Q: The target is a non-heme iron oxygenase ferredoxin subunit from Burkholderiaceae: MTEQRRQVATLDQVEEGETLRVELGDNALCLYRIQGEVYATDDLCTHGQASLADGLIIDGALIECPLHEGAFDIRTGAPARAPCKLALKRYAVHVEDDAVFVEL

The starting nanobody, numbered sequentially, is: EVQLVESGGGLVQPGGSLTLSCAASGFTFSIAILAWYRQAPGKKRELVAGVSISGGTRYMDSVKGRFTISRDNAKNSVYLQMNSLRAEDTAVYYCAAKLLFLGGRRYWGQGTLVTVSS

Predicted structure:
């Protein structure tokens, strides 16, 4: 396993206010675009087996779990609403031209 | 084929009311998160209201207390009741659905124009 940036999407694949699930080997990430900026977390909700990409971005910066309506702060990964209690892992994102990279 | 068909838009005076409807077909409605978005000229599309699979609702701050989202799973329909309308509510309103297990894919209706003007 090398510590390096990996291109996971193009910028036009991650539309403003939208989510995108990206498969990376044996795990998956969720990408978000908020006010032009791209963020990345693990896609699996820490409360239950739900894909965060299936949820809604609410209140400008929260991702809502689609099954139990818990939520996380997209920028920090912190749980923001019950029943979610454990933070999401965040990934550093770099955008170069139209390529979206994450540090794994 | 997934279809979302909005209706109920139109011209209304400030302080008036409209009910938007969205009829859905081509997917299992009960496992979808439904939402209304709007886009005013020159602005980005924004979430107005959402309703979860379990029926929980959420609203943008500027519409709380004035708008009500509801869903009727028996009719495969989602509604937006808009009361106390203001000029700032002028926009094209879009019905949207997100289905579980589609990687974040969202389906959109064609939009219905709401104009609030005296």
């Amino acid at each position: 396993m090398t510590e390096q940036r990996r291109q996971v999407a193009t910028l036009d694949q991650v539309e403003e206010g939208e989510t995108l699930r990206v498969e990376l080997g044996d795990n998956a990430l969720c990408l978000y675009r908020i006010q032009g900026e791209v963020y990345a977390t693990d896609d699996l909700c820490t409360h239950g087996q739900a894909s965060l990409a299936d949820g809604l971005i609410i209140d400008g910066a929260l991702i809502e779990c689609p099954l139990h309506e818990g939520a996380f702060d997209i920028r920090t990964g912190a749980p923001a609403r019950a029943p979610c209690k454990l933070a999401l892992k965040r990934y550093a994102v770099h955008v170069e031209d139209d390529a979206v990279f994450v540090e794994l | 084929e997934v279809q979302l068909v909005e209706s109920g838009g139109g011209l209304v005076q400030p302080g008036g009311s409209l009910t938007l409807s969205c009829a859905a077909s081509g997917f299992t409605f009960s496992i979808a998160i439904l939402a209304w978005y709007r886009q005013a000229p020159g602005k980005k599309r924004e979430l107005v209201a959402g309703v979860s699979i379990s029926g929980g609702t959420r609203y943008m701050d500027s519409v709380k207390g004035r708008f009500t989202i509801s869903r009727d799973n028996a009719k495969n329909s989602v509604y937006l009741q808009m009361n106390s309308l203001r000029a700032e509510d002028t926009a094209v309103y879009y019905c949207a659905a997100k289905l579980l297990f589609l990687g974040g894919r969202r389906y959109w209706g064609q939009g219905t124009l709401v104009t609030v003007s005296s």

A: All structures and outcomes here are computed rather than measured, so real binding may differ.

Q: True or false: the S54N mutant would outperform the starting design in binding the target.

A: False, the two are predicted to tie. In the binder's CDR2, S54 hydrogen-bonds to target E69, while asparagine bonds to the backbone of target L67 instead. One polar contact seems to substitute for another. The starting design remains the template, meaning the best design so far.

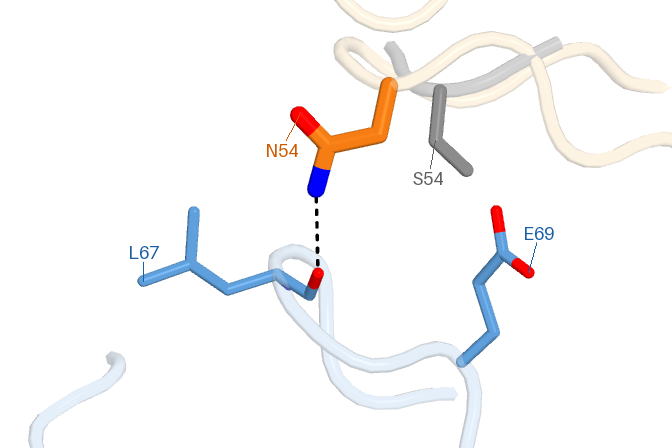
S54N is shown with the old side chain in gray, the new one in orange, and target L67 and E69 in blue. These views use one predicted model apiece and draw its polar contacts as dashes; only those that persist from model to model count as bonds in the text.

Q: Would G104E be a step backward for this binder?

A: Yes, predicted binding worsens sharply. G104 in CDR3 only brushes target E18, T19, A53 and D54. The mutant cannot be placed reliably, so its contacts are unknown, but glutamate plausibly brings both crowding and negative charge to an already acidic patch.

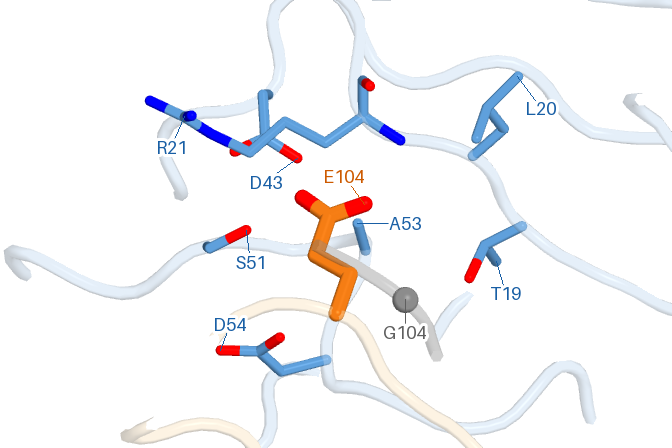
G104E is overlaid on the template's pose, near target residues including T19, R21, A53 and D54.

Q: Would G56L leave the binder binding any differently from the template?

A: Yes, it is expected to bind more weakly. The backbone of G56 in CDR2 hydrogen-bonds to target E69. Leucine merely rests against that glutamate, and binder R58 loses its salt bridge to it too. A greasy side chain appears to be a poor replacement for polar partners around a carboxylate.

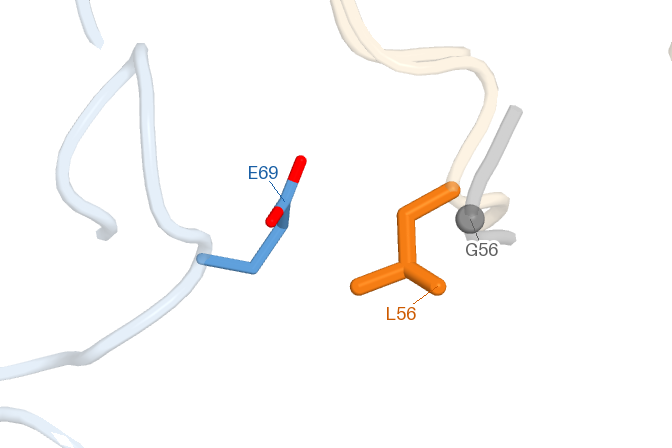
G56L is shown beside target E69.

Q: After L102K, how well does this binder bind?

A: Probably about as well as before, according to the prediction. Leucine and lysine alike only graze target D54 from this CDR3 position, so the added charge finds no firm partner. The salt bridge from binder R58 to target E69 disappears here as well, which suggests that it matters little by itself.

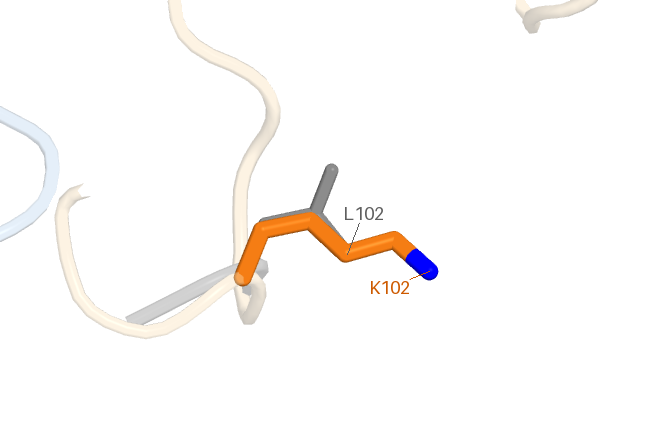
L102K is shown with no target residue near enough to draw.

Q: True or false: L100N would bind the target better than the template does.

A: False, it is predicted to fall far short. L100 in CDR3 lies against target D54 and P66, whereas the mutant has no dependable pose. Asparagine is similar in size but polar, so the likely problem is the loss of nonpolar contact with the proline ring.

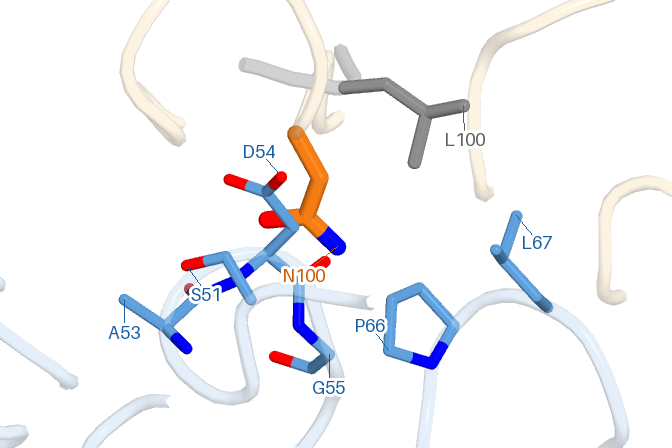
L100N is overlaid on the template's pose, near target residues including D54, G55, P66 and L67.

Q: Would R58Q be a step backward?

A: No, a predicted step forward, and this mutant becomes the template. R58 in CDR2 forms salt bridges with target E64 and E69, but also sits near the positive charge of target R81. With glutamine the binder repositions, and Q58 hydrogen-bonds to the backbone of target G17 while lying against target L56 and I57.

In the new pose, framework Y37 touches and hydrogen-bonds to target E18, and binder I33 trades target P66 for G55. Binder L47 and K98 give up their contacts with target I58 and T19, respectively. The benefit may come from this whole rearrangement, along with relief of the charge repulsion.

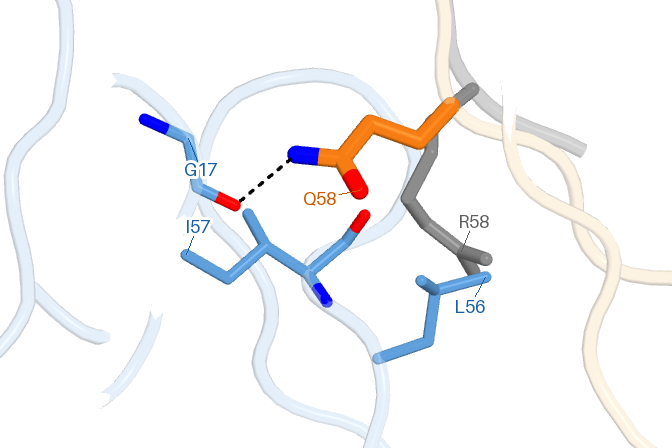
R58Q is shown with target G17, L56 and I57, the previous binder overlaid on the new pose.

Q: Would F101R make any difference to binding, compared with this template?

A: Yes, modelled binding is weaker. The backbone of F101 in CDR3 hydrogen-bonds to target D54, while arginine finds no lasting contact. Binder L100 gains contact with target D54, but binder G103 and G104 lose their backbone bonds to it, and binder K98 loses its bond to target G55. Even near an acidic residue, a positive charge seems unable to make up for an unsettled loop.

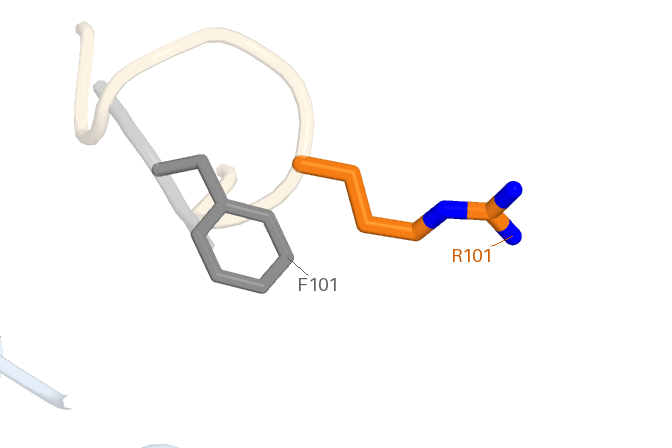
F101R is shown with the previous binder overlaid on the new pose and no target residue within drawing range.

Q: After L100P, how well does the binder bind?

A: Better than before, the prediction says, so the change is carried forward. In the template, binder L100 touches target P66; proline meets target L67 instead. Binder F101 also settles against that leucine, and framework K44 gains a salt bridge with target E15. Unlike asparagine, proline keeps the position nonpolar, and its ring may hold CDR3 in a useful shape.

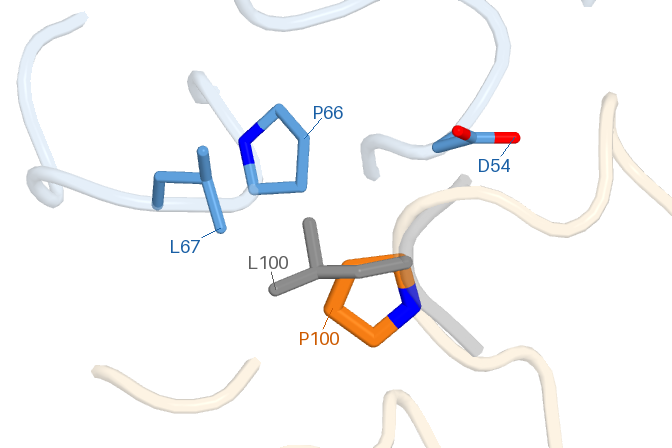
L100P is shown with target D54, P66 and L67.

Q: True or false: Q58R would outperform the template, now that the proline is in place.

A: False, it is expected to underperform. Arginine at this CDR2 position contacts target I58 and forms a salt bridge with target E64, again close to target R81. The pose moves, the glutamine's bond to target G17 is gone, and binder Y37 lets go of target E18. Glutamine is thus favored with either leucine or proline at binder position 100.

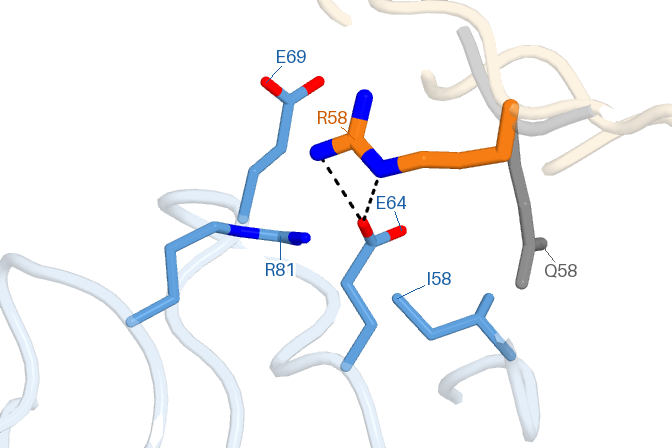
Q58R is shown with target I58, E64, E69 and R81, the previous binder overlaid on the new pose.

Q: Would S54L set this binder back?

A: Yes, computed binding is much worse. In the current pose, binder S54 hydrogen-bonds to target E64 and touches target E69. Leucine keeps the touch but cannot make the bond, probably leaving an acidic patch covered without a polar partner. The asparagine tolerated earlier can still hydrogen-bond, although that comparison belongs to the original pose.

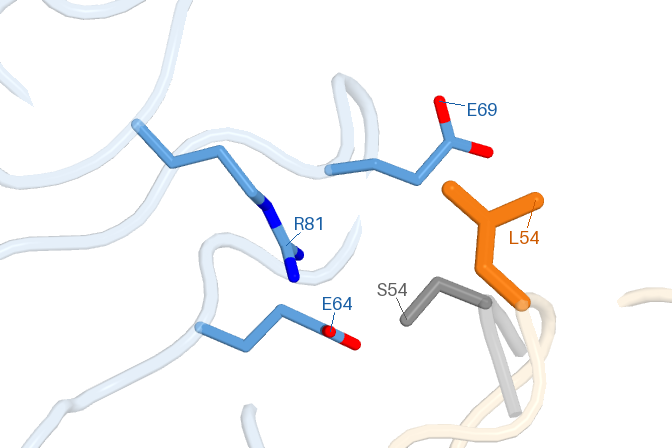
S54L is shown with target E64, E69 and R81.

Q: Would T57I bind any differently from the template?

A: No, essentially no differently in the prediction, so threonine stays. T57 in CDR2 shares a backbone-to-backbone hydrogen bond with target D59, while isoleucine only skims target I58 and D59. Neither that bond nor the threonine hydroxyl appears to be essential.

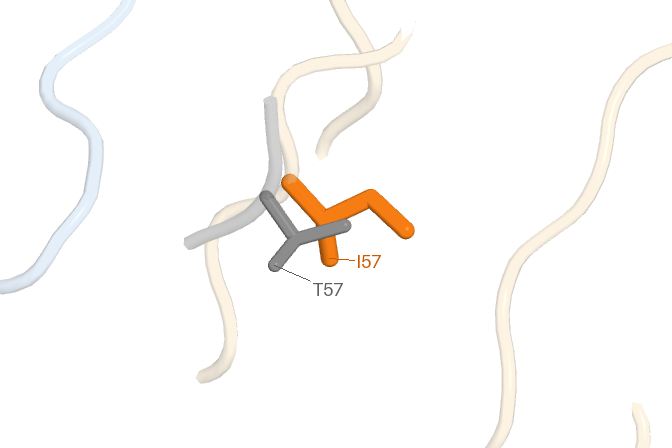
T57I is shown with no target residue close enough to include.

Q: After R106H, how well does the binder hold the target?

A: Less well than before, by the prediction. R106 in CDR3 forms a salt bridge with target E18, which the shorter, mostly neutral histidine only touches. The binder shifts, and its Y37 loses target E18 too. New contacts, such as binder S52 with target E69, apparently do not compensate. The arginine and tyrosine may anchor this pose together.

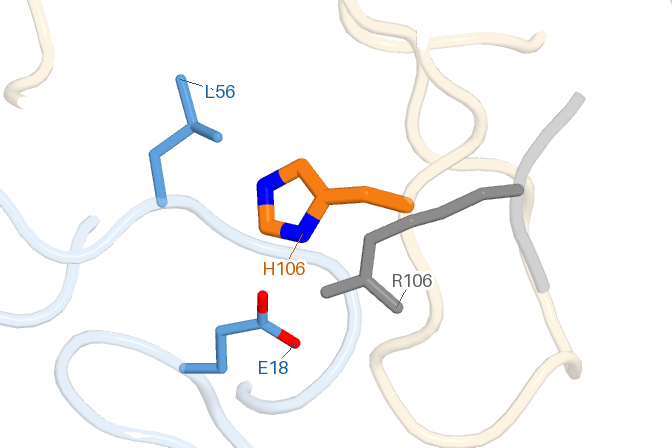
R106H is shown with target E18 and L56.

Q: True or false: the I33W mutant would outperform the template.

A: False, it is predicted to underperform by a wide margin. I33 in CDR1 fits against target G55 and L56, and tryptophan retains only the latter. Binder Q58 also loses contact with target L56, though binder S54 picks up bonds to target E64 and R81. The large ring is probably too bulky here and disturbs its neighbors' fit.

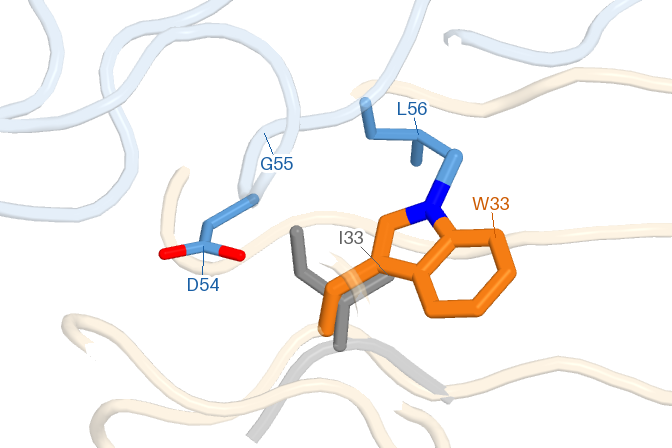
I33W is shown with target D54, G55 and L56.

Q: Would G103F be a step backward?

A: No, the prediction makes it a step forward, and it joins the template. G103 in CDR3 offers just a backbone hydrogen bond to target D54. Phenylalanine preserves that bond and lays its ring against target R21 and S51. Aromatic rings suit arginine's long chain and flat end, so the gain plausibly comes from added contact at no cost to the existing bond.

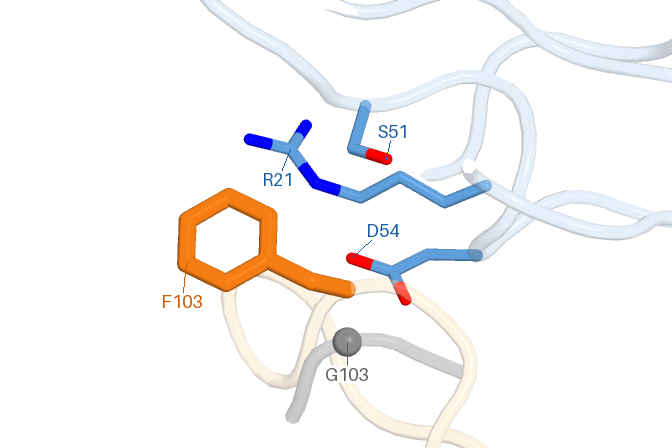
G103F is shown with target R21, S51 and D54.

Q: Would F103L leave binding any different from that of this template?

A: No, it is expected to be much the same, and phenylalanine is retained. Leucine no longer reaches target S51, but keeps both the contact with target R21 and the backbone bond to target D54. This suggests that covering the arginine with a sizable nonpolar group matters more than having an aromatic ring.

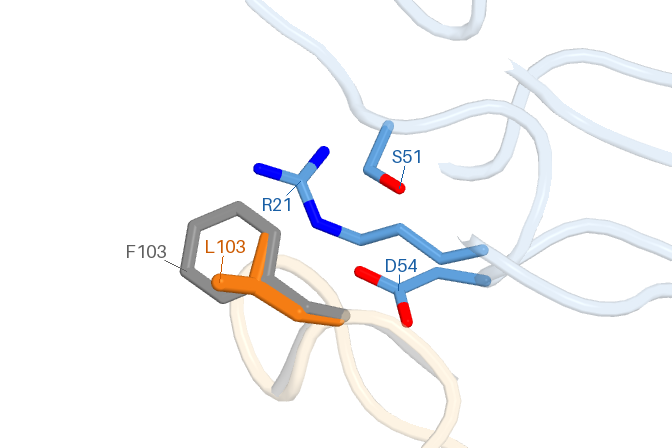
F103L is shown with target R21, S51 and D54.

Q: After I33L, how well does this binder bind?

A: Probably less well than before, going by the prediction. Both side chains meet target G55 and L56 from CDR1, so the contacts do not explain the difference. Taken with the tryptophan result, it may mean that the site prefers isoleucine's particular shape, branched close to the backbone.

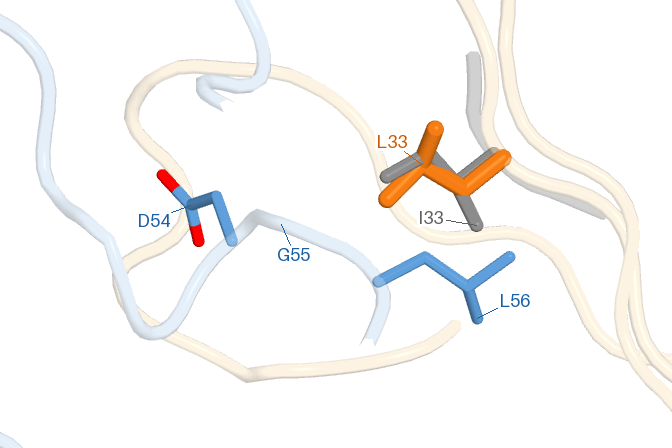
I33L is shown with target D54, G55 and L56.

Q: True or false: G104W would beat the template in binding the target.

A: False, its predicted binding is weaker. In this pose, the backbone of binder G104 hydrogen-bonds to target D54. Tryptophan instead presses against target D54, P66 and L67, while binder P100 loses target L67 and binder F101 loses its bond to target D54. The ring seems to displace contacts that CDR3 already makes. Since glutamate also fares badly, this position may need glycine's small size or flexibility.

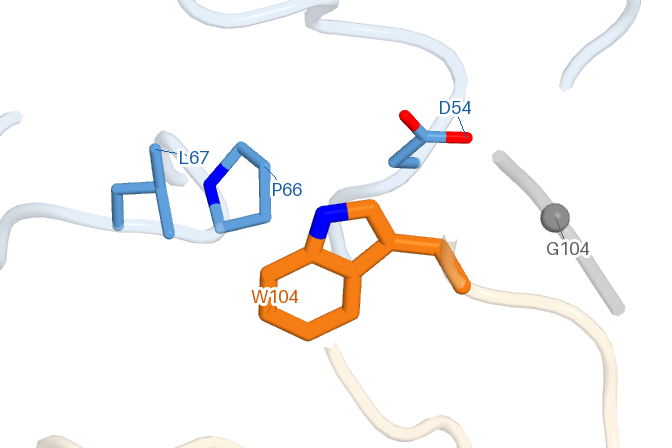
G104W is shown with target D54, P66 and L67, the previous binder overlaid on the new pose.

Q: Which design ranks best overall?

A: The R58Q/L100P/G103F mutant, which is predicted to bind far better than the starting design: EVQLVESGGGLVQPGGSLTLSCAASGFTFSIAILAWYRQAPGKKRELVAGVSISGGTQYMDSVKGRFTISRDNAKNSVYLQMNSLRAEDTAVYYCAAKLPFLFGRRYWGQGTLVTVSS

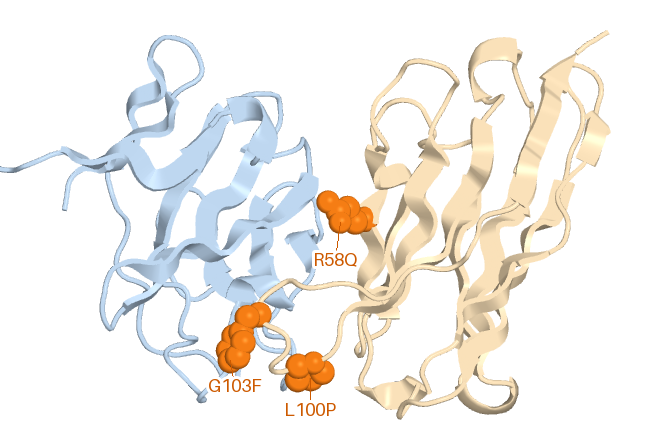
The final complex has the target in pale blue and the binder in pale orange, with the R58Q/L100P/G103F side chains as orange spheres.

Q: What does this target want from a binder?

A: The predictions favor a CDR3 that holds target D54 through the backbone of binder positions 101, 103 and 104, with binder K98 bonding to the backbone of target A53 and G55. Within that loop, they prefer proline at 100 and phenylalanine at 101 against target L67, phenylalanine or leucine at 103 against target R21, and glycine at 104.

Elsewhere on the binder, they favor isoleucine at 33 over target G55 and L56, a small hydrogen-bonding side chain at 54 for target E64, and neutral glutamine at 58 beside target G17. Binder R106 and framework Y37 together engage target E18. Binder positions 57 and 102 tolerate the changes tried.

They disfavor arginine at binder positions 58 and 101, despite the target's many acidic residues, as well as leucine at 54 or 56, asparagine at 100, histidine at 106, leucine or tryptophan at 33, and glutamate or tryptophan at 104. Added bulk appears to pay where it reaches more of the target while leaving the existing hydrogen bonds and packing intact.